Biochemist: The target is the chemotaxis phosphatase CheX-like domain-containing protein from Cohnella: MKQKQASFFSELKRSAEQNILKLGIPAKKTFRVPDREKNLDDYTSFVQVSGAIQGGVIFTVESGLALALAQSYILDPVTPEEAKSYAVEVVAELSNVICGNALTDKAPHPIYLGNPLLFVAQQAEIRTRSAKPLTQYFNTDNGSFQIMFIPMEQESELATIMNTKSE

The starting minibinder is: MKKRRVLIIPLFGSKRNKKDRSINLQIAKNLLKDASREASDEELDKVVEKIKELAKKHYSLIIVEMYPSDDDPEITVRPKN

In silico complex, binder last:
């Protein structure tokens, strides 16, 4: 149901903003032109969603922000090179926390989360058949990120939603 | 110049939906195929089988790296604890 999707996405946006702020990085909601909403940034996490709603969550982060998040997430001081080596794991963990914190215990119809799939790729994009993604873009001083929910009725369709562009 | 791709698949048991592992493996295969025109379905199936084999050892993450190449793409699969 579209109302459940919108409610979940509202919690997802709030969770993403709050968890990034917890690392000391304030974020502001921004707009992107609609034809750019399908582009993924360099660091991307995908989490399958099932139960009361069906689809996938995408958390995608520009390289500069991914490095800043890694530096903040690791309690000990690290060099930028060390932070780069941890960045993918930090994006994965943030994705887990963001998705988990978006769930409510009060819902009469449970929502289930899969394990994250992470990738680092240039020029990745989303290919959806006719589903309109719910998308929110955020800017920070270190770069931007997007949080998305892509409704999907068939689990097999999720397997084909993310691609890399040929140059 | 080589472009590096990293795919991480969390493969140990969790309280989450177990069907996601099969879908995540197919997504990983599709991303690798899109990134390398030289990799055959047979080569990619071998990568998927290696991931499944390592998952039996209860690793928390499995890292798949691919170096696109004009000659022969190099694909490596390794566990991470």
């Amino acid at each position: 149901m579209k109302q459940k999707q919108a409610s979940f996405f509202s919690e997802l946006k709030r969770s993403a903003e709050q968890n990034i702020l917890k690392l000391g990085i304030p974020a502001k909601k921004t707009f992107r032109v609609p034809d750019r909403e399908k582009n993924l940034d360099d660091y991307t996490s995908f989490v399958q969603v099932s139960g009361a709603i069906q689809g996938g969550v995408i958390f995608t982060v520009e390289s500069g922000l991914a490095l800043a998040l890694a530096q903040s997430y690791i309690l000990d001081p690290v060099t930028p090179e060390e932070a780069k080596s941890y960045a993918v794991e930090v994006v994965a963990e943030l994705s887990n926390v963001i998705c988990g914190n978006a769930l409510t215990d009060k819902a009469p119809h449970p929502i289930y989360l899969g394990n994250p799939l992470l990738f680092v790729a240039q020029q990745a994009e989303i290919r959806t058949r006719s589903a309109k993604p719910l998308t929110q873009y955020f800017n920070t001083d270190n770069g931007s990120f997007q949080i998305m929910f892509i409704p999907m009725e068939q689990e097999s369709e999720l397997a084909t939603i993310m691609n890399t562009k040929s140059e | 110049m080589k472009k590096r791709r990293v795919l991480i698949i969390p493969l140990f048991g969790s309280k989450r939906n177990k069907k996601d592992r099969s879908i995540n493996l197919q997504i990983a295969k599709n991303l690798l195929k899109d990134a390398s025109r030289e990799a055959s379905d047979e080569e990619l199936d071998k990568v998927v089988e290696k991931i499944k084999e390592l998952a039996k050892k209860h690793y928390s993450l499995i890292i798949v790296e691919m170096y696109p190449s004009d000659d022969d793409p190099e694909i490596t699969v390794r566990p991470k604890n």

Structural biologist: All the structures and binding outcomes here are computed predictions, not measurements.

Biochemist: What happens with K3Y and R16M in the binder's loops?

Structural biologist: K3 hydrogen-bonds to target Q122, while R16 bonds to target N96 and touches L113. The pair is predicted to impair binding. No reliable pose emerges; losing those polar contacts is one possible cause.

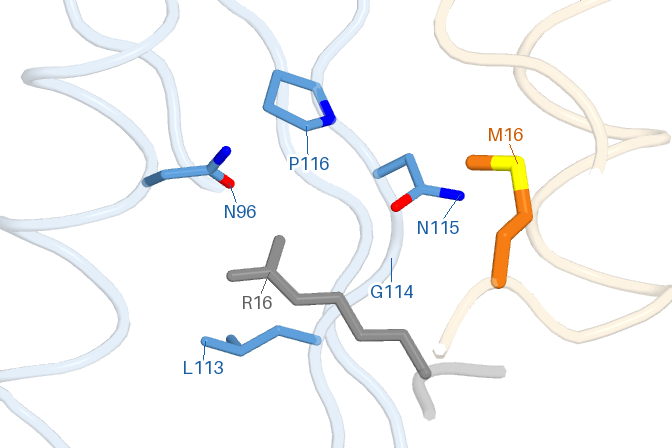
R16M overlaid on the earlier pose near target N96 and L113, with the old side chain gray, the new one orange and target residues blue. Here and below, any dashes link polar atoms that lie close in one sampled model; the discussion ignores those that don't recur across predictions.

Biochemist: How about V6E, I23Q and A28L?

Structural biologist: V6, in the binder's first strand, pairs its backbone with target V120. On the first helix, I23 meets target E155 and A28 grazes target L117. The predicted effect is negative. Placement is uncertain, though polar replacements may weaken the packing.

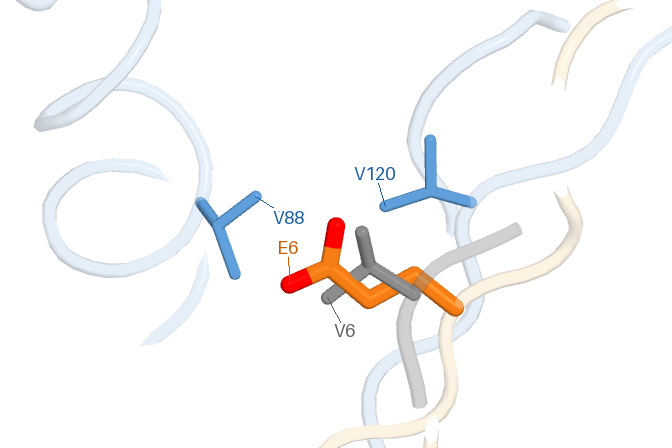
V6E beside target V88 and V120.

Biochemist: And K3I, I9V and N24R?

Structural biologist: K3 bonds to target Q122, and strand residue I9 brushes target L117. Helix residue N24 rests on L117 and bonds to the target's N115 backbone. These changes are predicted to impair binding, so the start remains the working design. Arginine might crowd the asparagine's site, but there is no dependable pose to check.

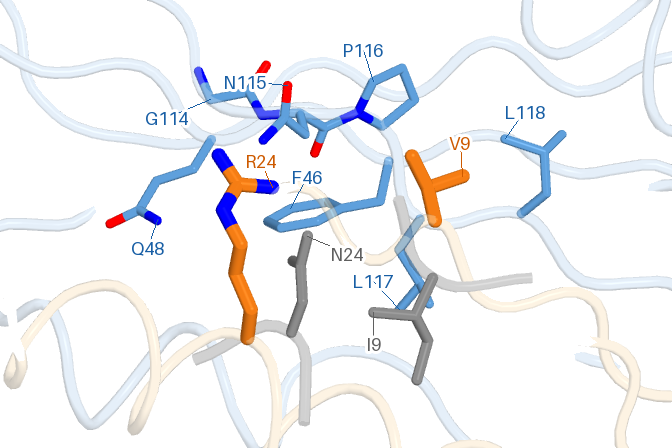
N24R and I9V overlaid on the earlier pose, near target N115 and L117.

Biochemist: What do R16T, A35G and L61M do?

Structural biologist: R16 contacts target N96 and L113. A35, on the helix, just reaches target T164, and L61, on the second strand, skims target E89. The predicted effect is positive, and all three enter the working design. T16 and M61 hold no lasting contacts, and G35 grazes target S166. Elsewhere, binder D20 and N24 gain hydrogen bonds to target Q48, N24 releases target N115, and binder K33 bonds to target T164. The helix may sit better, though no single change can take credit.

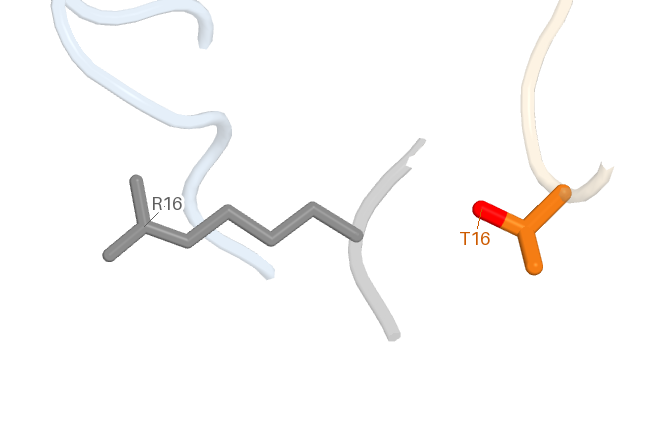
R16T, with the old binder overlaid on the new pose and no target residue close enough to draw.

Biochemist: What about I9E with D34T?

Structural biologist: I9 now lies against target L117, and helix residue D34 lightly touches target T164. This design is predicted to impair binding severely. It has no trustworthy pose, but a charge beside leucine is a plausible problem.

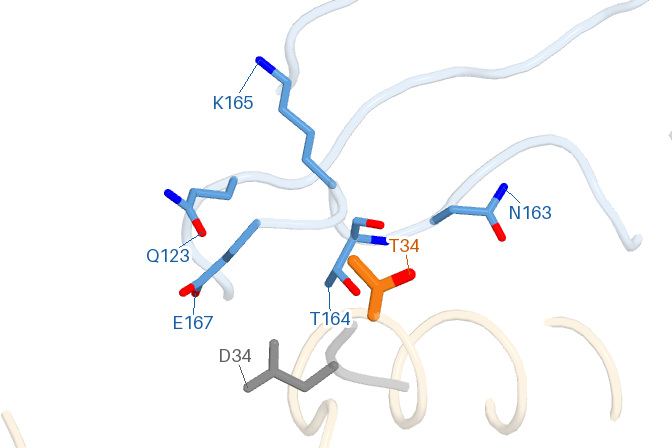
D34T overlaid on the earlier pose, near target N163 and T164.

Biochemist: And L11F by itself?

Structural biologist: L11, on the first strand, has no consistent target partner. The predicted effect is negative. The complex cannot be modelled confidently, and the contacts offer no explanation.

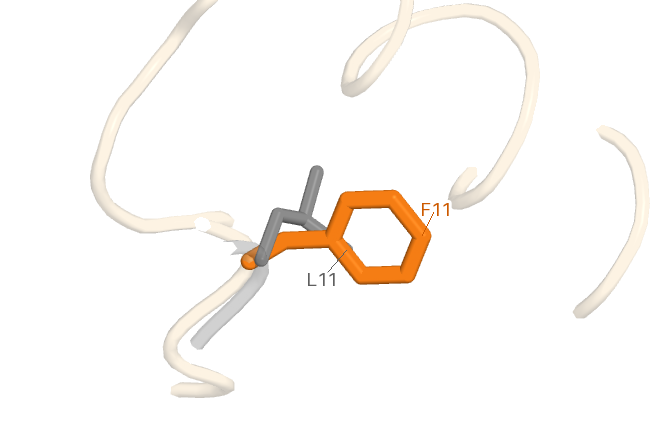
L11F, with no target residue close enough to draw.

Biochemist: How does P10I with L11F fare?

Structural biologist: P10 sits against target N115, P116 and L117, while L11 lacks a steady partner. Together the changes are predicted to improve binding, and both are kept. I10 touches target L117, and F11 covers target A92 and P116. The pose shifts: binder L7 replaces V6 in pairing with target V120, and I9 reaches target V88. Proline lacks a backbone NH and suits strands poorly, so removing it may let the strand slide and give phenylalanine a useful site.

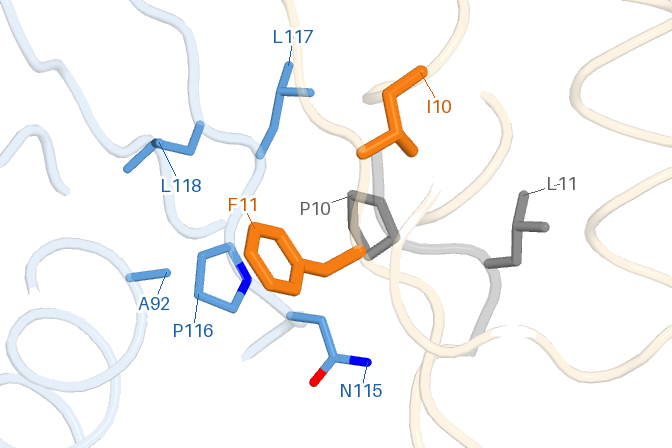
P10I and L11F near target A92, P116 and L117.

Biochemist: What does I9E do alone?

Structural biologist: I9 now touches target V88 and L118 and pairs with the L118 backbone. The predicted effect is strongly negative. No convincing pose results, probably because burying a carboxylate among hydrophobic side chains strips away its water without compensation.

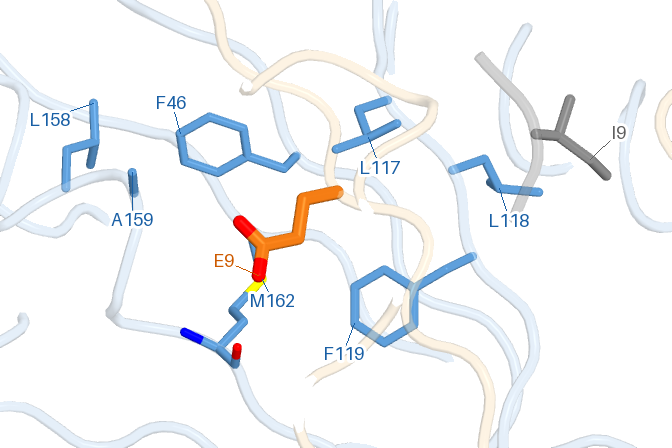
I9E overlaid on the earlier pose, near target L117, L118 and F119.

Biochemist: And D34T alone?

Structural biologist: D34 leans on target N163. Threonine is predicted to improve binding and joins the working design. It keeps that contact and hydrogen-bonds to the target's T164 backbone. Binder N30 switches its bond from target A159 to M162, and binder I23 reaches target F46. A small neutral side chain may help seat the helix, which suggests I9E was the liability when the two came together.

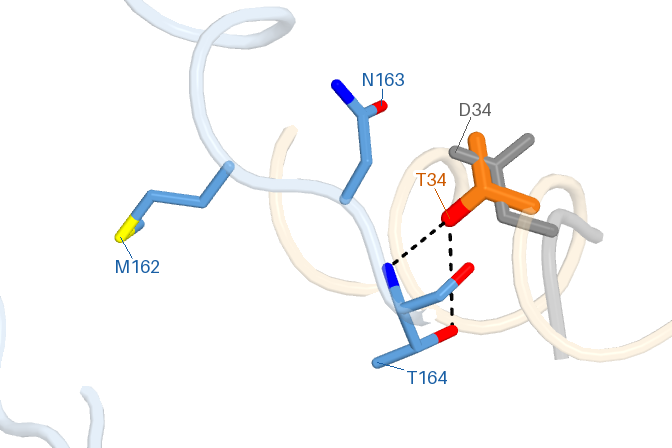
D34T beside target M162, N163 and T164.

Biochemist: What comes of I9E, G13M and L31I?

Structural biologist: I9 contacts target V88 and pairs with L118, while G13, further along the strand, brushes target N115. Helix residue L31 nestles against target F119, M162 and N163. The combination is predicted to impair binding greatly. Its placement is unresolved; glutamate is the likeliest cause and could mask whatever the others do.

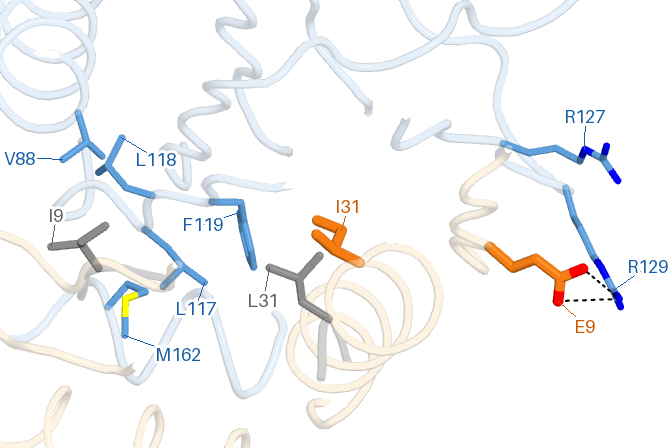
L31I and I9E near target V88, L118, F119 and M162.

Biochemist: How about I9W, F11M and T34H?

Structural biologist: I9 touches target V88, F11 covers target A92 and P116, and T34 contacts target N163 and T164. Here the predicted effect is negative. W9 spreads across target V88, E89 and L118. M11 trades target A92 for L118, and H34 bonds to target N163 instead of the T164 backbone. Binder N30 also loses its bond to target M162. The losses may outweigh the gains, which include a salt bridge from binder K19 to target E155, but the changes cannot be separated.

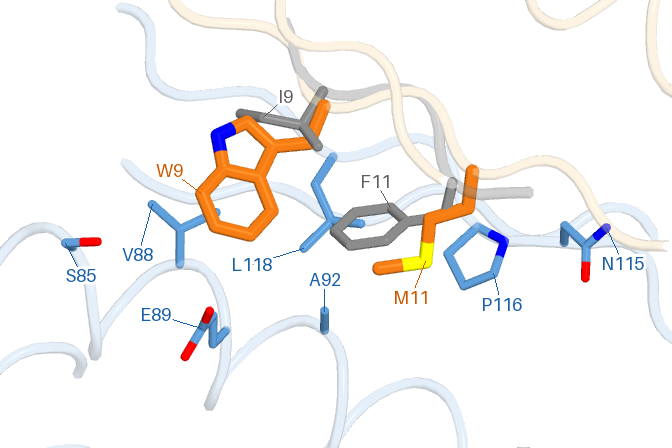
I9W and F11M near target V88, E89, A92 and P116.

Biochemist: What about R37I?

Structural biologist: R37, in a loop, forms a salt bridge with target E167. Predicted binding is essentially unchanged, so arginine stays. I37 only skims target S166, suggesting the bridge contributes little, as is common for exposed charge pairs.

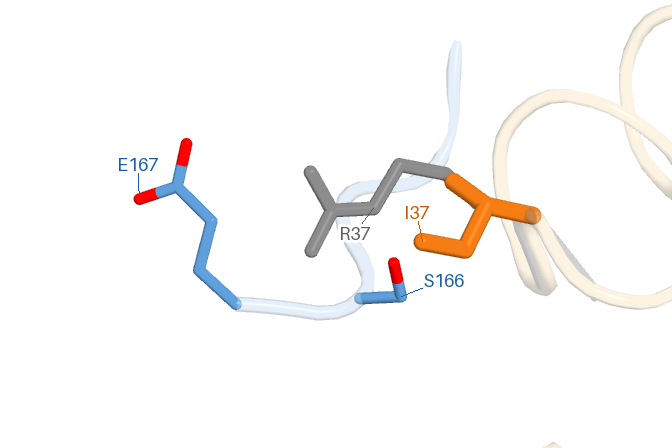
R37I beside target S166 and E167.

Biochemist: And G13M on its own?

Structural biologist: G13 makes only glancing contact with target N115. The change is predicted to improve binding and is carried forward. Methionine also just brushes N115, so its own contacts do not explain the gain. However, the strand slides again: binder I8 now pairs with target V120 and I10 with target L118, while I9 meets target L117. Replacing flexible glycine may favor this alignment.

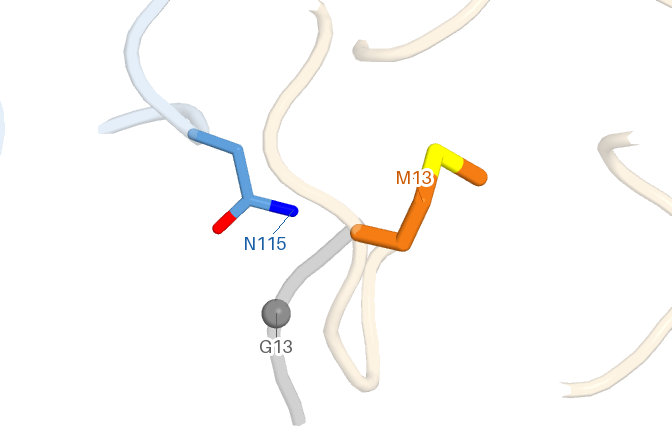
G13M beside target N115.

Biochemist: What does N17S do?

Structural biologist: N17 is a loop residue with no persistent target contact. The predicted effect is neutral, and the working design stands. Serine finds no partner either, which probably explains the indifference.

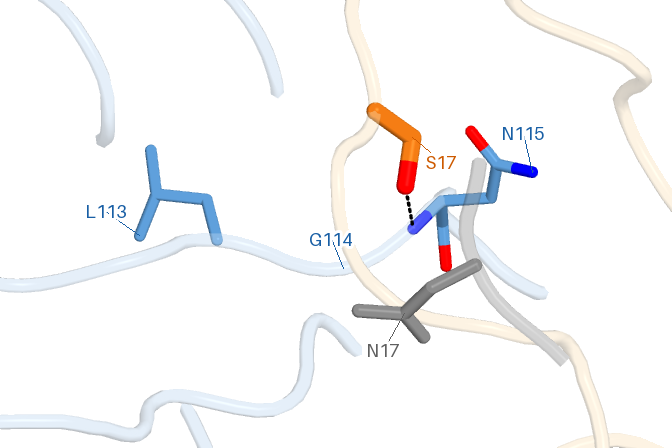
N17S near target L113, G114 and N115, with the old binder overlaid on the new pose.

Biochemist: And I9E with N30H?

Structural biologist: I9 rests on target L117. N30, on the helix, bonds to target N163 and the backbones of T160 and M162. The predicted effect is strongly negative. The pose shifts, and E9 lies against target V88, near the like charge of E89. H30 keeps the bond to N163 but loses those to the backbone. Repulsion and lost hydrogen bonds may both contribute.

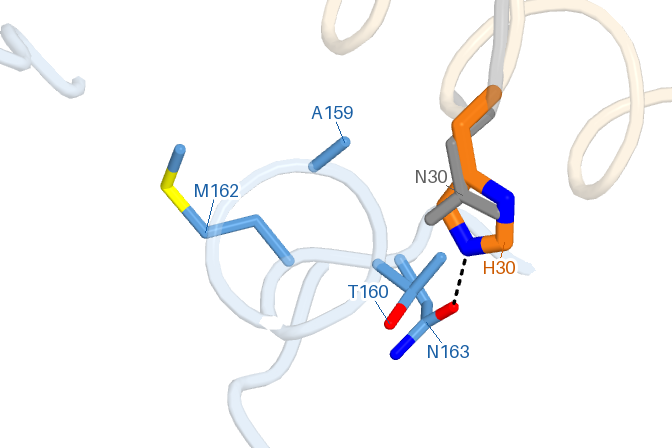
N30H near target T160, M162 and N163.

Biochemist: Which design is best overall?

Structural biologist: The one carrying P10I, L11F, G13M, R16T, D34T, A35G and L61M, which is predicted to bind far better than the start and has a confidently modelled interface: MKKRRVLIIIFFMSKTNKKDRSINLQIAKNLLKTGSREASDEELDKVVEKIKELAKKHYSMIIVEMYPSDDDPEITVRPKN

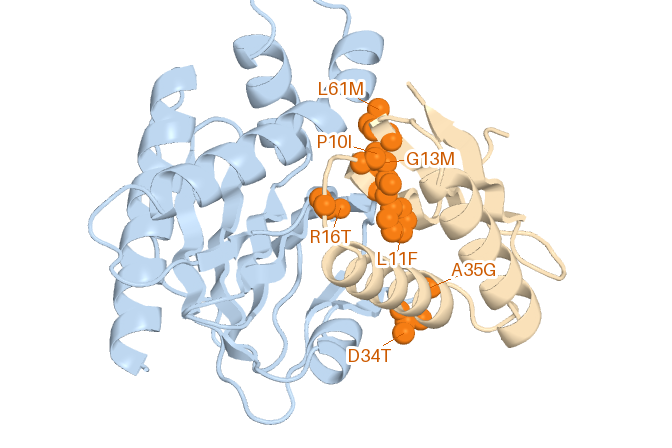
The final complex, with the target pale blue, the binder pale orange and side chains that differ from the start as orange spheres.

Biochemist: So what does this target want from a binder?

Structural biologist: The predictions favor a hydrophobic strand that pairs with the target's own, through binder I8 at target V120 and I10 at target L118. Aliphatic and aromatic side chains cover the surroundings: binder L7 meets target F119, I9 and F11 meet target L117, I10 meets target V88, and F12 lies on target E89, A92 and P116.

They also favor a neighboring helix with hydrophobic residues at 23, 27 and 31, facing the target surface around F46, L117, F119, L158 and M162. Compact polar side chains flank these, with binder D20 and N24 bonding to the target's N115 backbone, and binder N30 and T34 to the target stretch from T160 to T164.

Above all, avoid glutamate at binder position 9, since every design carrying it is predicted to bind far worse. Proline at 10 and glycine at 13 also appear less suitable than hydrophobic residues. Judge each strand change alongside its neighbors, because a shift in pairing can give the same side chain a different partner.